# Fitting a minibinder to an HxlR family regulator

A surface that mixes charged and nonpolar side chains poses a chemical problem: a binder must cover the oily groups while compensating any polar group that it takes out of water. Here the surface belonged to an HxlR family transcriptional regulator from Bacteroidota, and the binder was a 92-residue miniprotein.

Target sequence: MELIDIDLIQKCPETYLLAVNDTLNVLAGKWKLPIMASLQFGKKRFKDLEKEIPKITPRMLSKELRDLELNGMVTRTVHDTFPVTIEYEFTESGKSFKNVIDAMIVWGIEHRKKVLK

Starting binder: PKLSKEEQIRQRRDELRKRMIKLNGKDLGEAILEEAGDEEDDSLRSLAEFLLDDDDDDDDDDIDLYDIFAEVPDEQLDIVERAIEEAERREQ

In silico complex, binder last:
Amino acid sequence: MELIDIDLIQKCPETYLLAVNDTLNVLAGKWKLPIMASLQFGKKRFKDLEKEIPKITPRMLSKELRDLELNGMVTRTVHDTFPVTIEYEFTESGKSFKNVIDAMIVWGIEHRKKVLK
Amino acid sequence: PKLSKEEQIRQRRDELRKRMIKLNGKDLGEAILEEAGDEEDDSLRSLAEFLLDDDDDDDDDDIDLYDIFAEVPDEQLDIVERAIEEAERREQ
């Protein structure tokens, strides 16, 4: 098991920026973080996500879910039930992203306090 | 051998979906809203909105409406079929 040495990476600007860009490829866009935040609470159907995320359209949600699936963050499961049930959930890679999301939430809450007073 | 009721519904959904992907999304989306009228289900509205929303034509060849259509209740399949028939008529 190898640990990432963030102090060492910060001494190499090219490596650091590449890692930032890789993270942005997962997070880029208005909707990926809200979708991932919803999925922290468990498996969701398409209509659940649509209802929970204000102002997302069905086309935007479909595109974002497919992008997250192609990036290995979300898995789509078609259940052989009657009627058929389709659920989305984090992959193991997606679950590992939880710490990043939590840190962003903490930072955002603290930042809002500074800005809004 | 005779298909169960569940298998018949699944086969019907598959045939309807195959017809839907051949149609112009605007034509089908409009037809769904017309056939559903004022008492449309939330799932039918979502399906229609998906079909009407054409923001990224060049990147949309891989869009799969299977997941959205799956949310439409079986009781509403007659409405979907009538909308498909209307859209097919427009495109002749």

All structures, and all gains and losses in binding, were computational estimates rather than measurements. Each round applied several swaps to the parent, the best design so far. The first parent had no reliably predicted position on the target. Residues below belong to the binder unless assigned to the target.

## Helices 1 and 4

In round 1, D62L/Y66K compromised predicted affinity. Helix 4 exchanged an acid for a leucine and an aromatic ring for a lysine. Neither design could be placed reliably, so contacts could not explain the decline.

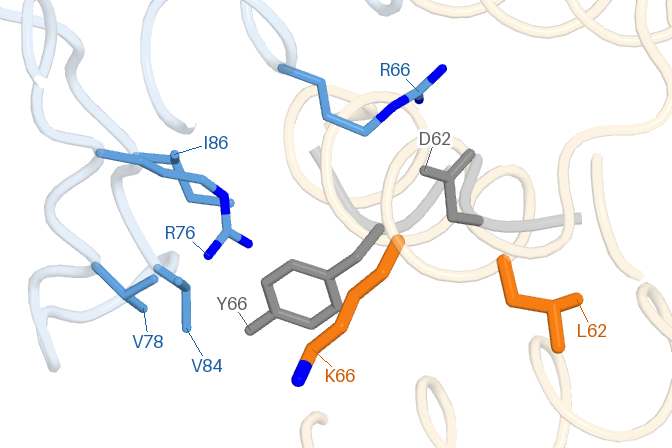
Y66K and D62L near target Arg66, Arg76, Val78, Val84 and Ile86, with old side chains gray, new ones orange and target residues blue. Here and below, any dashes link polar atoms that lie close in one sampled model; only those that persist from model to model count as bonds in the text.

Relative to the parent, R13F/E71D/D74N made a better predicted binder in round 2. A defined complex emerged: Phe13 in helix 1 rested on target Val84, and the loop residue Asn74 on target Pro83. Asp71 in helix 4 lay against target Lys47 and hydrogen-bonded to its backbone. Phenylalanine plausibly suited a nonpolar neighbor better than arginine had, although no swap was tested alone. All three were carried forward.

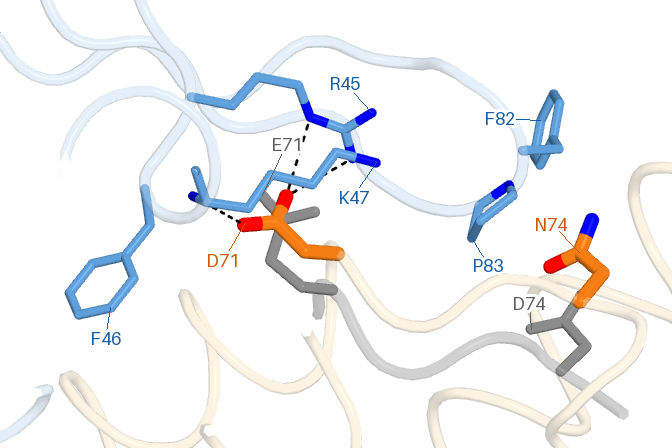
E71D and D74N beside target Lys47, Phe82 and Pro83.

The A70M/D71Y variant of round 3 looked much worse than the parent in the model. Ala70 had touched target Ile86, while Asp71 had bonded to the target backbone. With both enlarged, the binder had no dependable placement, perhaps because this part of helix 4 had little room to spare.

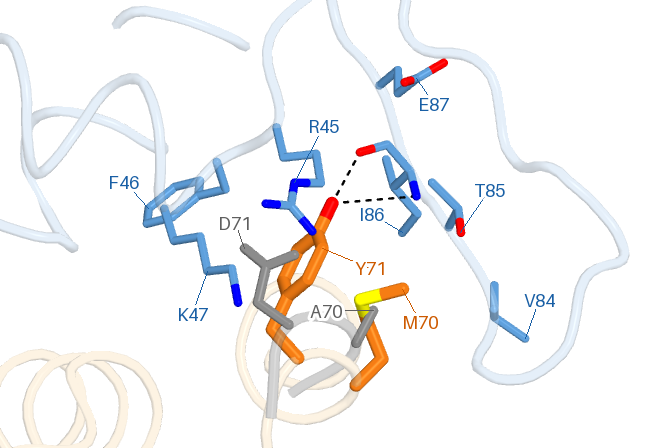
D71Y and A70M near target Phe46, Lys47 and Ile86.

When E7P/R10Q/Y66H was applied in round 4, binding was predicted to weaken. Glu7 had only grazed target Phe82, but Arg10 had formed a salt bridge with target Asp80, and Tyr66 had covered target Val84 and Ile86. Glutamine lacks arginine's charge, histidine is a smaller ring, and proline can disrupt a helix. Any of these might explain why the complex became uncertain.

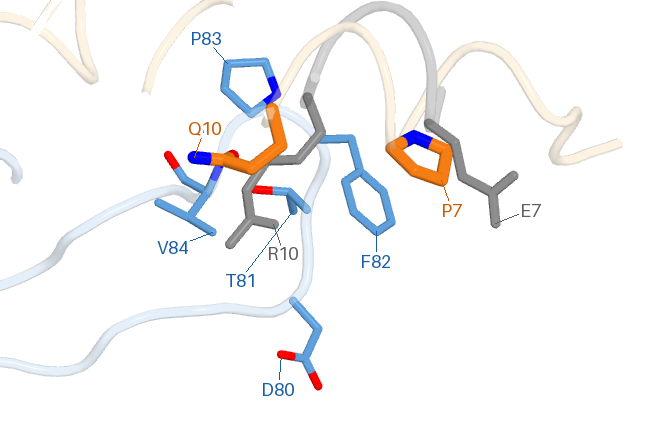
R10Q and E7P beside the target loop from Asp80 to Val84.

Round 5, E7L/I63K/I68F, seemed to hurt computed binding badly. In helix 4, Ile68 had leaned on target Phe46, and Ile63 had brushed target Arg66 and Arg76. No clear arrangement survived. Lysine may have been repelled by the arginines, or phenylalanine may have fitted poorly in isoleucine's place.

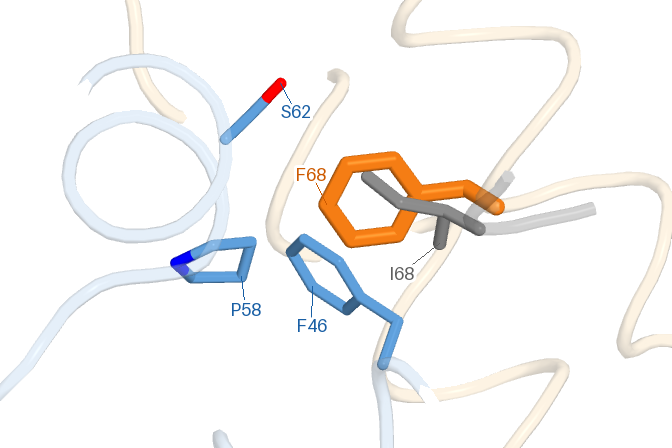
I68F with target Phe46, Pro58 and Ser62.

In round 6, F13R/I32L/N74D severely compromised predicted affinity. Two swaps restored the starting residues opposite target Val84 and Pro83, whereas Ile32 in helix 2 had made no lasting target contact. The complex became ill-defined despite retaining Asp71, suggesting that Phe13, Asn74 or both mattered, although Leu32 could have disturbed the fold.

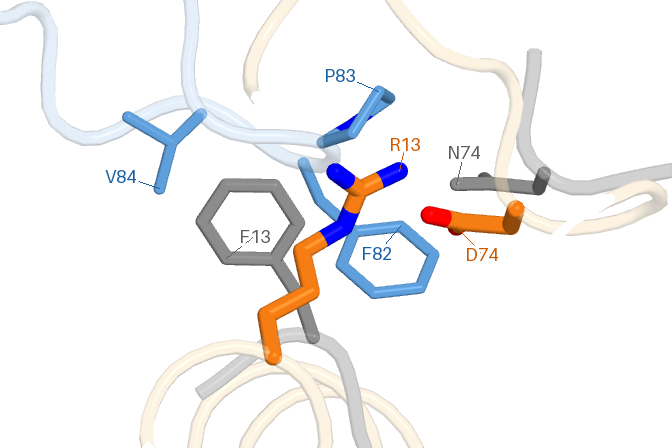
N74D and F13R near target Phe82, Pro83 and Val84.

## The acidic stretch and its flanking helices

Relative to the parent, R10W/E49R/D55E made a far poorer predicted binder in round 7. Glu49 in helix 3 had sat near target Glu50, so reversing its charge could have relieved repulsion. However, tryptophan could not replace Arg10's salt bridge, and glutamate lengthened the loop acid paired with target Arg59. The variant had no reliable geometry from which to separate these effects.

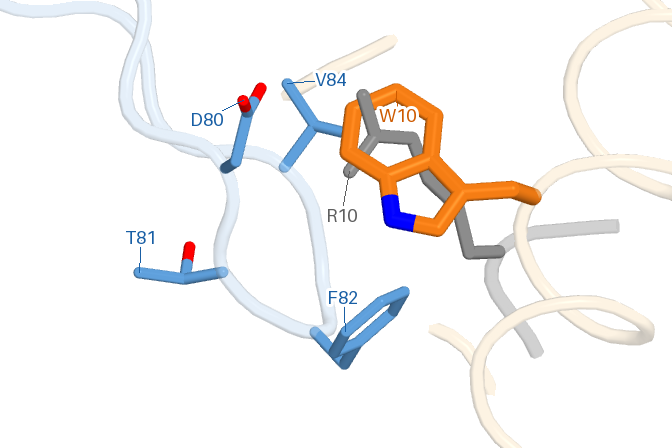
R10W beside target Asp80, Thr81, Phe82 and Val84.

The D61A/Y66E variant of round 8 was modelled as a much worse binder. It removed the charge that paired Asp61 with target Arg59 and put an acid where tyrosine had covered target Val84 and Ile86. Burying charge against hydrocarbon is costly, which may partly explain why no convincing complex formed.

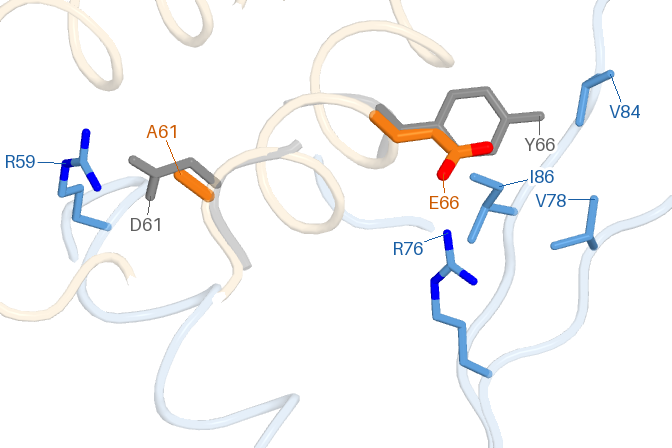
Y66E and D61A with target Arg59, Val78, Val84 and Ile86.

With E49F/D53W/D71I in round 9, binding was expected to weaken sharply. The three acids had met target Pro58, Arg59 and Lys47, respectively, and their nonpolar replacements left the placement unresolved. One likely cost was that an isoleucine side chain cannot accept a hydrogen bond as Asp71 had.

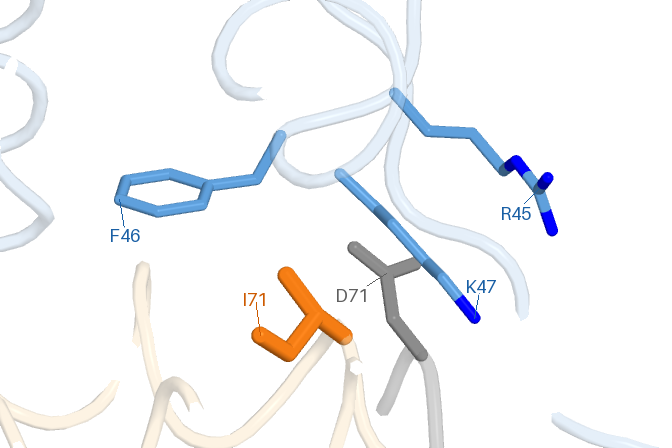
D71I near target Arg45, Phe46 and Lys47.

Round 10, D64A/D67T, seemed to help computed binding greatly. Ala64 gave up a hydrogen bond to target Ser62 and only skimmed it. Asp67 had touched target Ile86, formed a salt bridge with target Arg76 and hydrogen-bonded to target Tyr88. Thr67 instead nestled among target Phe46, Ile86 and Tyr88 while hydrogen-bonding to that arginine, and Tyr66 gained contact with target Val78.

Threonine offers both a methyl and a hydroxyl, and probably suited this largely nonpolar patch better than a carboxylate, though the credit could not be divided. Both helix 4 swaps entered the parent.

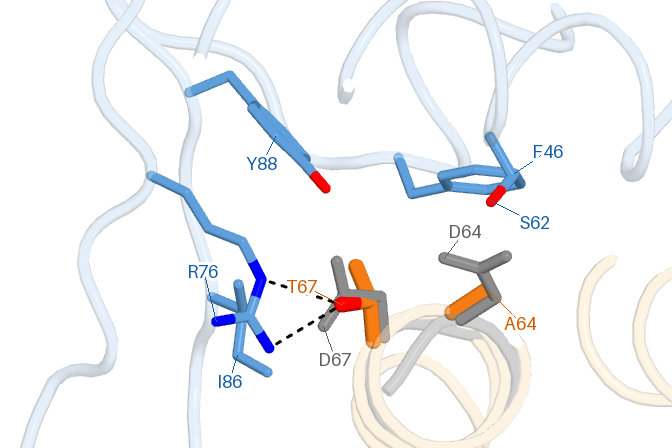
D67T and D64A among target Phe46, Ser62, Arg76, Ile86 and Tyr88.

## The target's loop and nonpolar patch

In round 11, E6W/R10M/E49D greatly reduced predicted affinity. Glu6 had touched target Phe82, and Trp6 reached target Asp80 and Thr81 as well. Asp49 stayed against target Pro58. Met10, however, lost the salt bridge to target Asp80, and both Phe13 and Tyr66 left target Val84. The larger ring's reach apparently did not offset these losses.

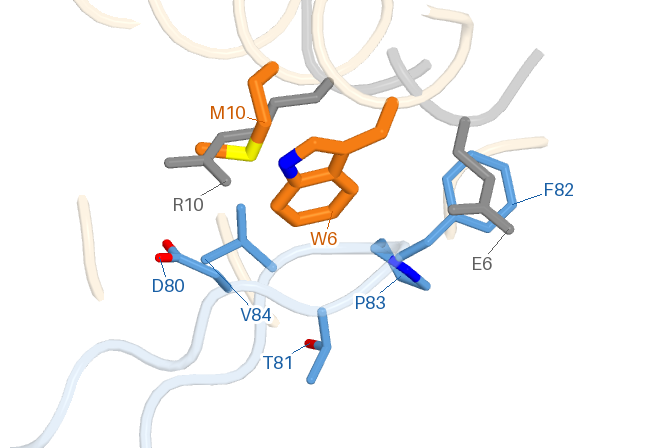
E6W and R10M along target Asp80 to Val84.

Against the parent, I9K/F50M/D71F gave a far poorer predicted binder in round 12. Ile9 had rested on target Phe82, and Phe50 on target Pro58 and Arg59. The swaps altered both contacts and removed Asp71's hydrogen-bonding group, any of which could have left the binder without a settled position.

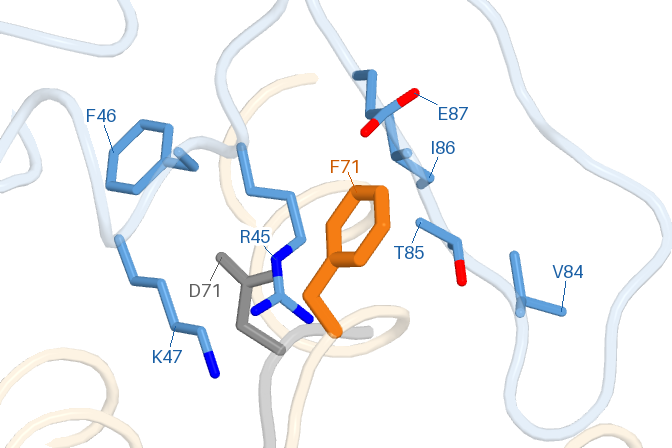
D71F near target Phe46, Lys47 and Ile86, with the variant superimposed on the parent's pose.

The T67I/D71E/N74D variant of round 13 looked much worse in the calculation. Ile67 lost the hydrogen bond to target Arg76 and the contact with target Tyr88. Glu71 gained a salt bridge to target Arg45 and moved its hydrogen bond to the backbone of target Phe46, while Asp74 stayed on target Pro83. Tyr66 left target Val78 and Ala70 left target Ile86, suggesting that helix 4 sat less snugly despite the new charge pair.

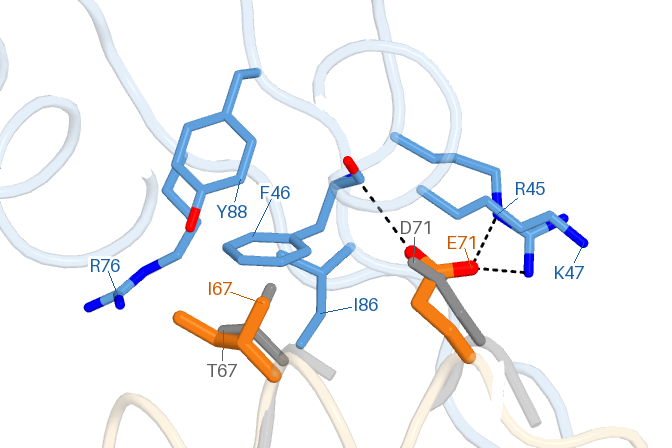
T67I and D71E among target Arg45, Phe46, Lys47, Arg76, Ile86 and Tyr88.

## Contacts along the target's helices

When E49I/D53W was applied in round 14, binding was predicted to weaken. Ile49 still met target Pro58 and no longer set an acid near target Glu50. Trp53 kept a backbone hydrogen bond to target Arg59 but stopped lying against it, while Asp54 gained a salt bridge there. These mixed changes did not clearly explain the decline.

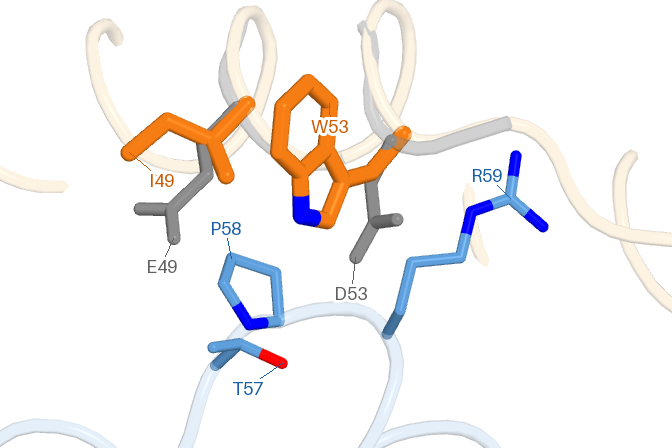
E49I and D53W beside target Thr57, Pro58 and Arg59.

Round 15, D61Y/T67W/I68M, seemed to hurt modelled binding severely. It removed Asp61's charge opposite target Arg59 and changed Thr67 and Ile68, both neighbors of target Phe46. The binder could no longer be placed with confidence, possibly because tryptophan overfilled threonine's space.

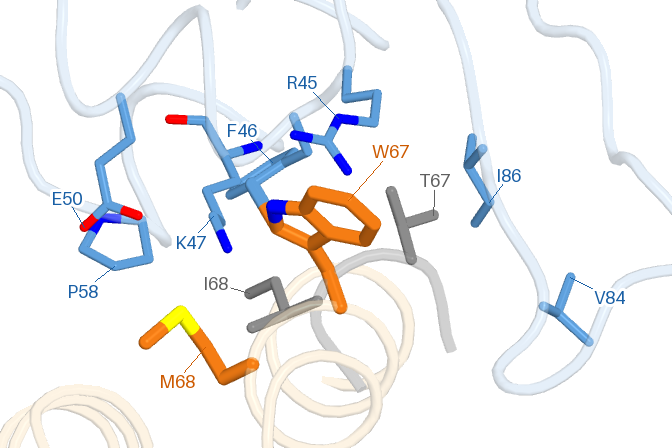
T67W and I68M near target Phe46, Pro58 and Ile86.

In round 16, R10M/E49D/A64Q strongly compromised predicted affinity. Gln64 restored a hydrogen bond to target Ser62, and Asp49 remained on target Pro58. Met10 touched target Phe82 and Val84 but could not pair with target Asp80. That lost salt bridge was a plausible cause, as in round 11, although both variants also carried E49D.

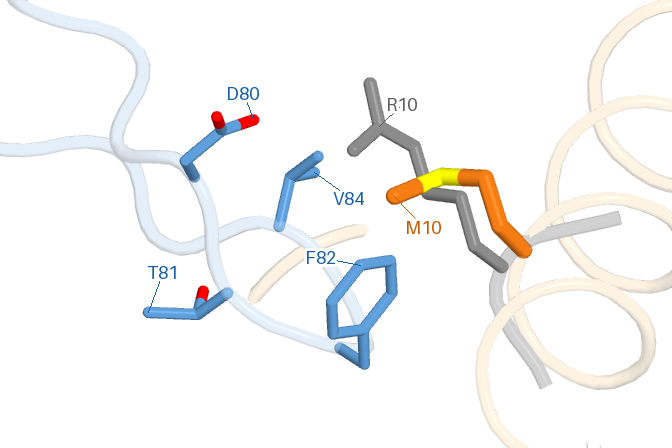
R10M with target Asp80, Thr81, Phe82 and Val84.

Relative to the parent, E6K/I68R made a far poorer predicted binder in round 17. Glu6 had met target Phe82, and Ile68 target Phe46. No trustworthy arrangement remained. Phenylalanine, methionine and arginine at position 68 had all accompanied large losses, hinting that isoleucine's shape mattered, though none was tested alone.

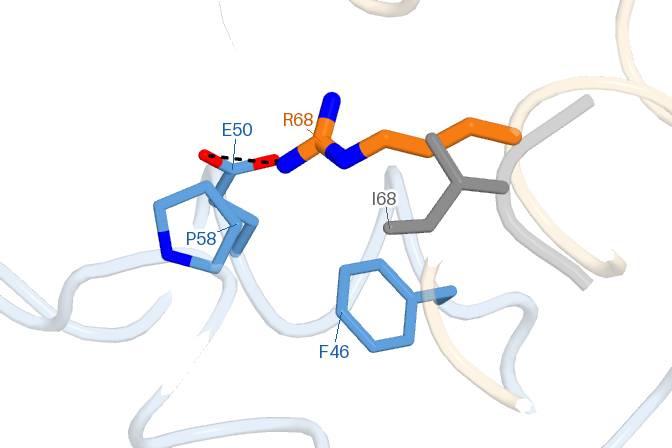
I68R beside target Phe46, Glu50 and Pro58.

The E40A/D54A/I84V variant of round 18 looked like a better binder in the model. None of the original residues, in loops or helix 5, had touched the target consistently, and of their replacements only Ala54 grazed it, at target Arg59. Elsewhere, Arg10 moved from target Val84 to target Pro83, Phe13 also reached that proline, and Ser46 met target Pro58. The benefit may therefore have been indirect. All three swaps were kept.

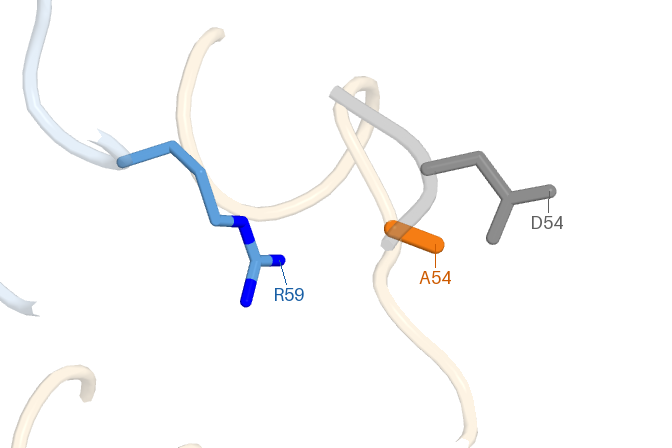
D54A beside target Arg59.

## The assembled interface

The best design came from round 18 and combined R13F/E40A/D54A/D64A/D67T/E71D/D74N/I84V. It was predicted to bind far better than the start, with a well-defined interface.

Final binder: PKLSKEEQIRQRFDELRKRMIKLNGKDLGEAILEEAGDEADDSLRSLAEFLLDADDDDDDDDIALYTIFADVPNEQLDIVERAVEEAERREQ

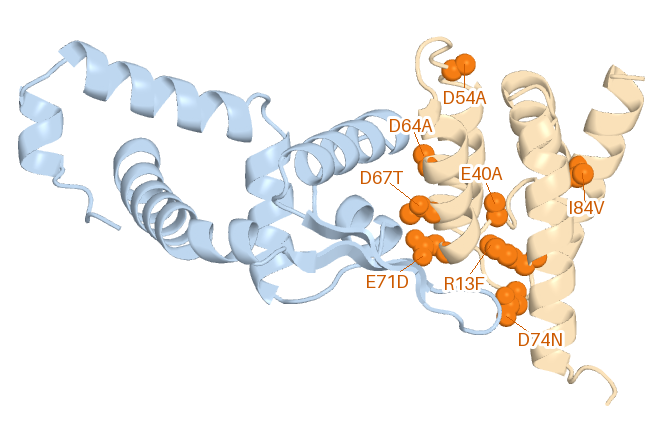
The final complex, with the target pale blue, the binder pale orange and side chains that differ from the start as orange spheres.

The predictions favored a helix 4 fitted closely over target Phe46, Val78, Val84, Ile86 and Tyr88. It carried an aromatic Tyr66, a compact hydrogen-bonding Thr67, a branched Ile68 and small alanines at 64 and 70, with a short Asp71 reaching the backbone of target Lys47. At the target loop, they favored a positive Arg10 opposite target Asp80, nonpolar Ile9 and Phe13 against target Pro83, and a neutral Asn74. Phe50 covered target Pro58, while Asp58, Asp60 and Asp61 balanced the charges of target Arg59 and Arg66.

Because swaps always came in groups, these preferences remained inferences. On that evidence, the predictions disfavored charge against the nonpolar patch, extra bulk at positions 67, 70 and 71, and the loss of Arg10, even when a variant gained contacts elsewhere.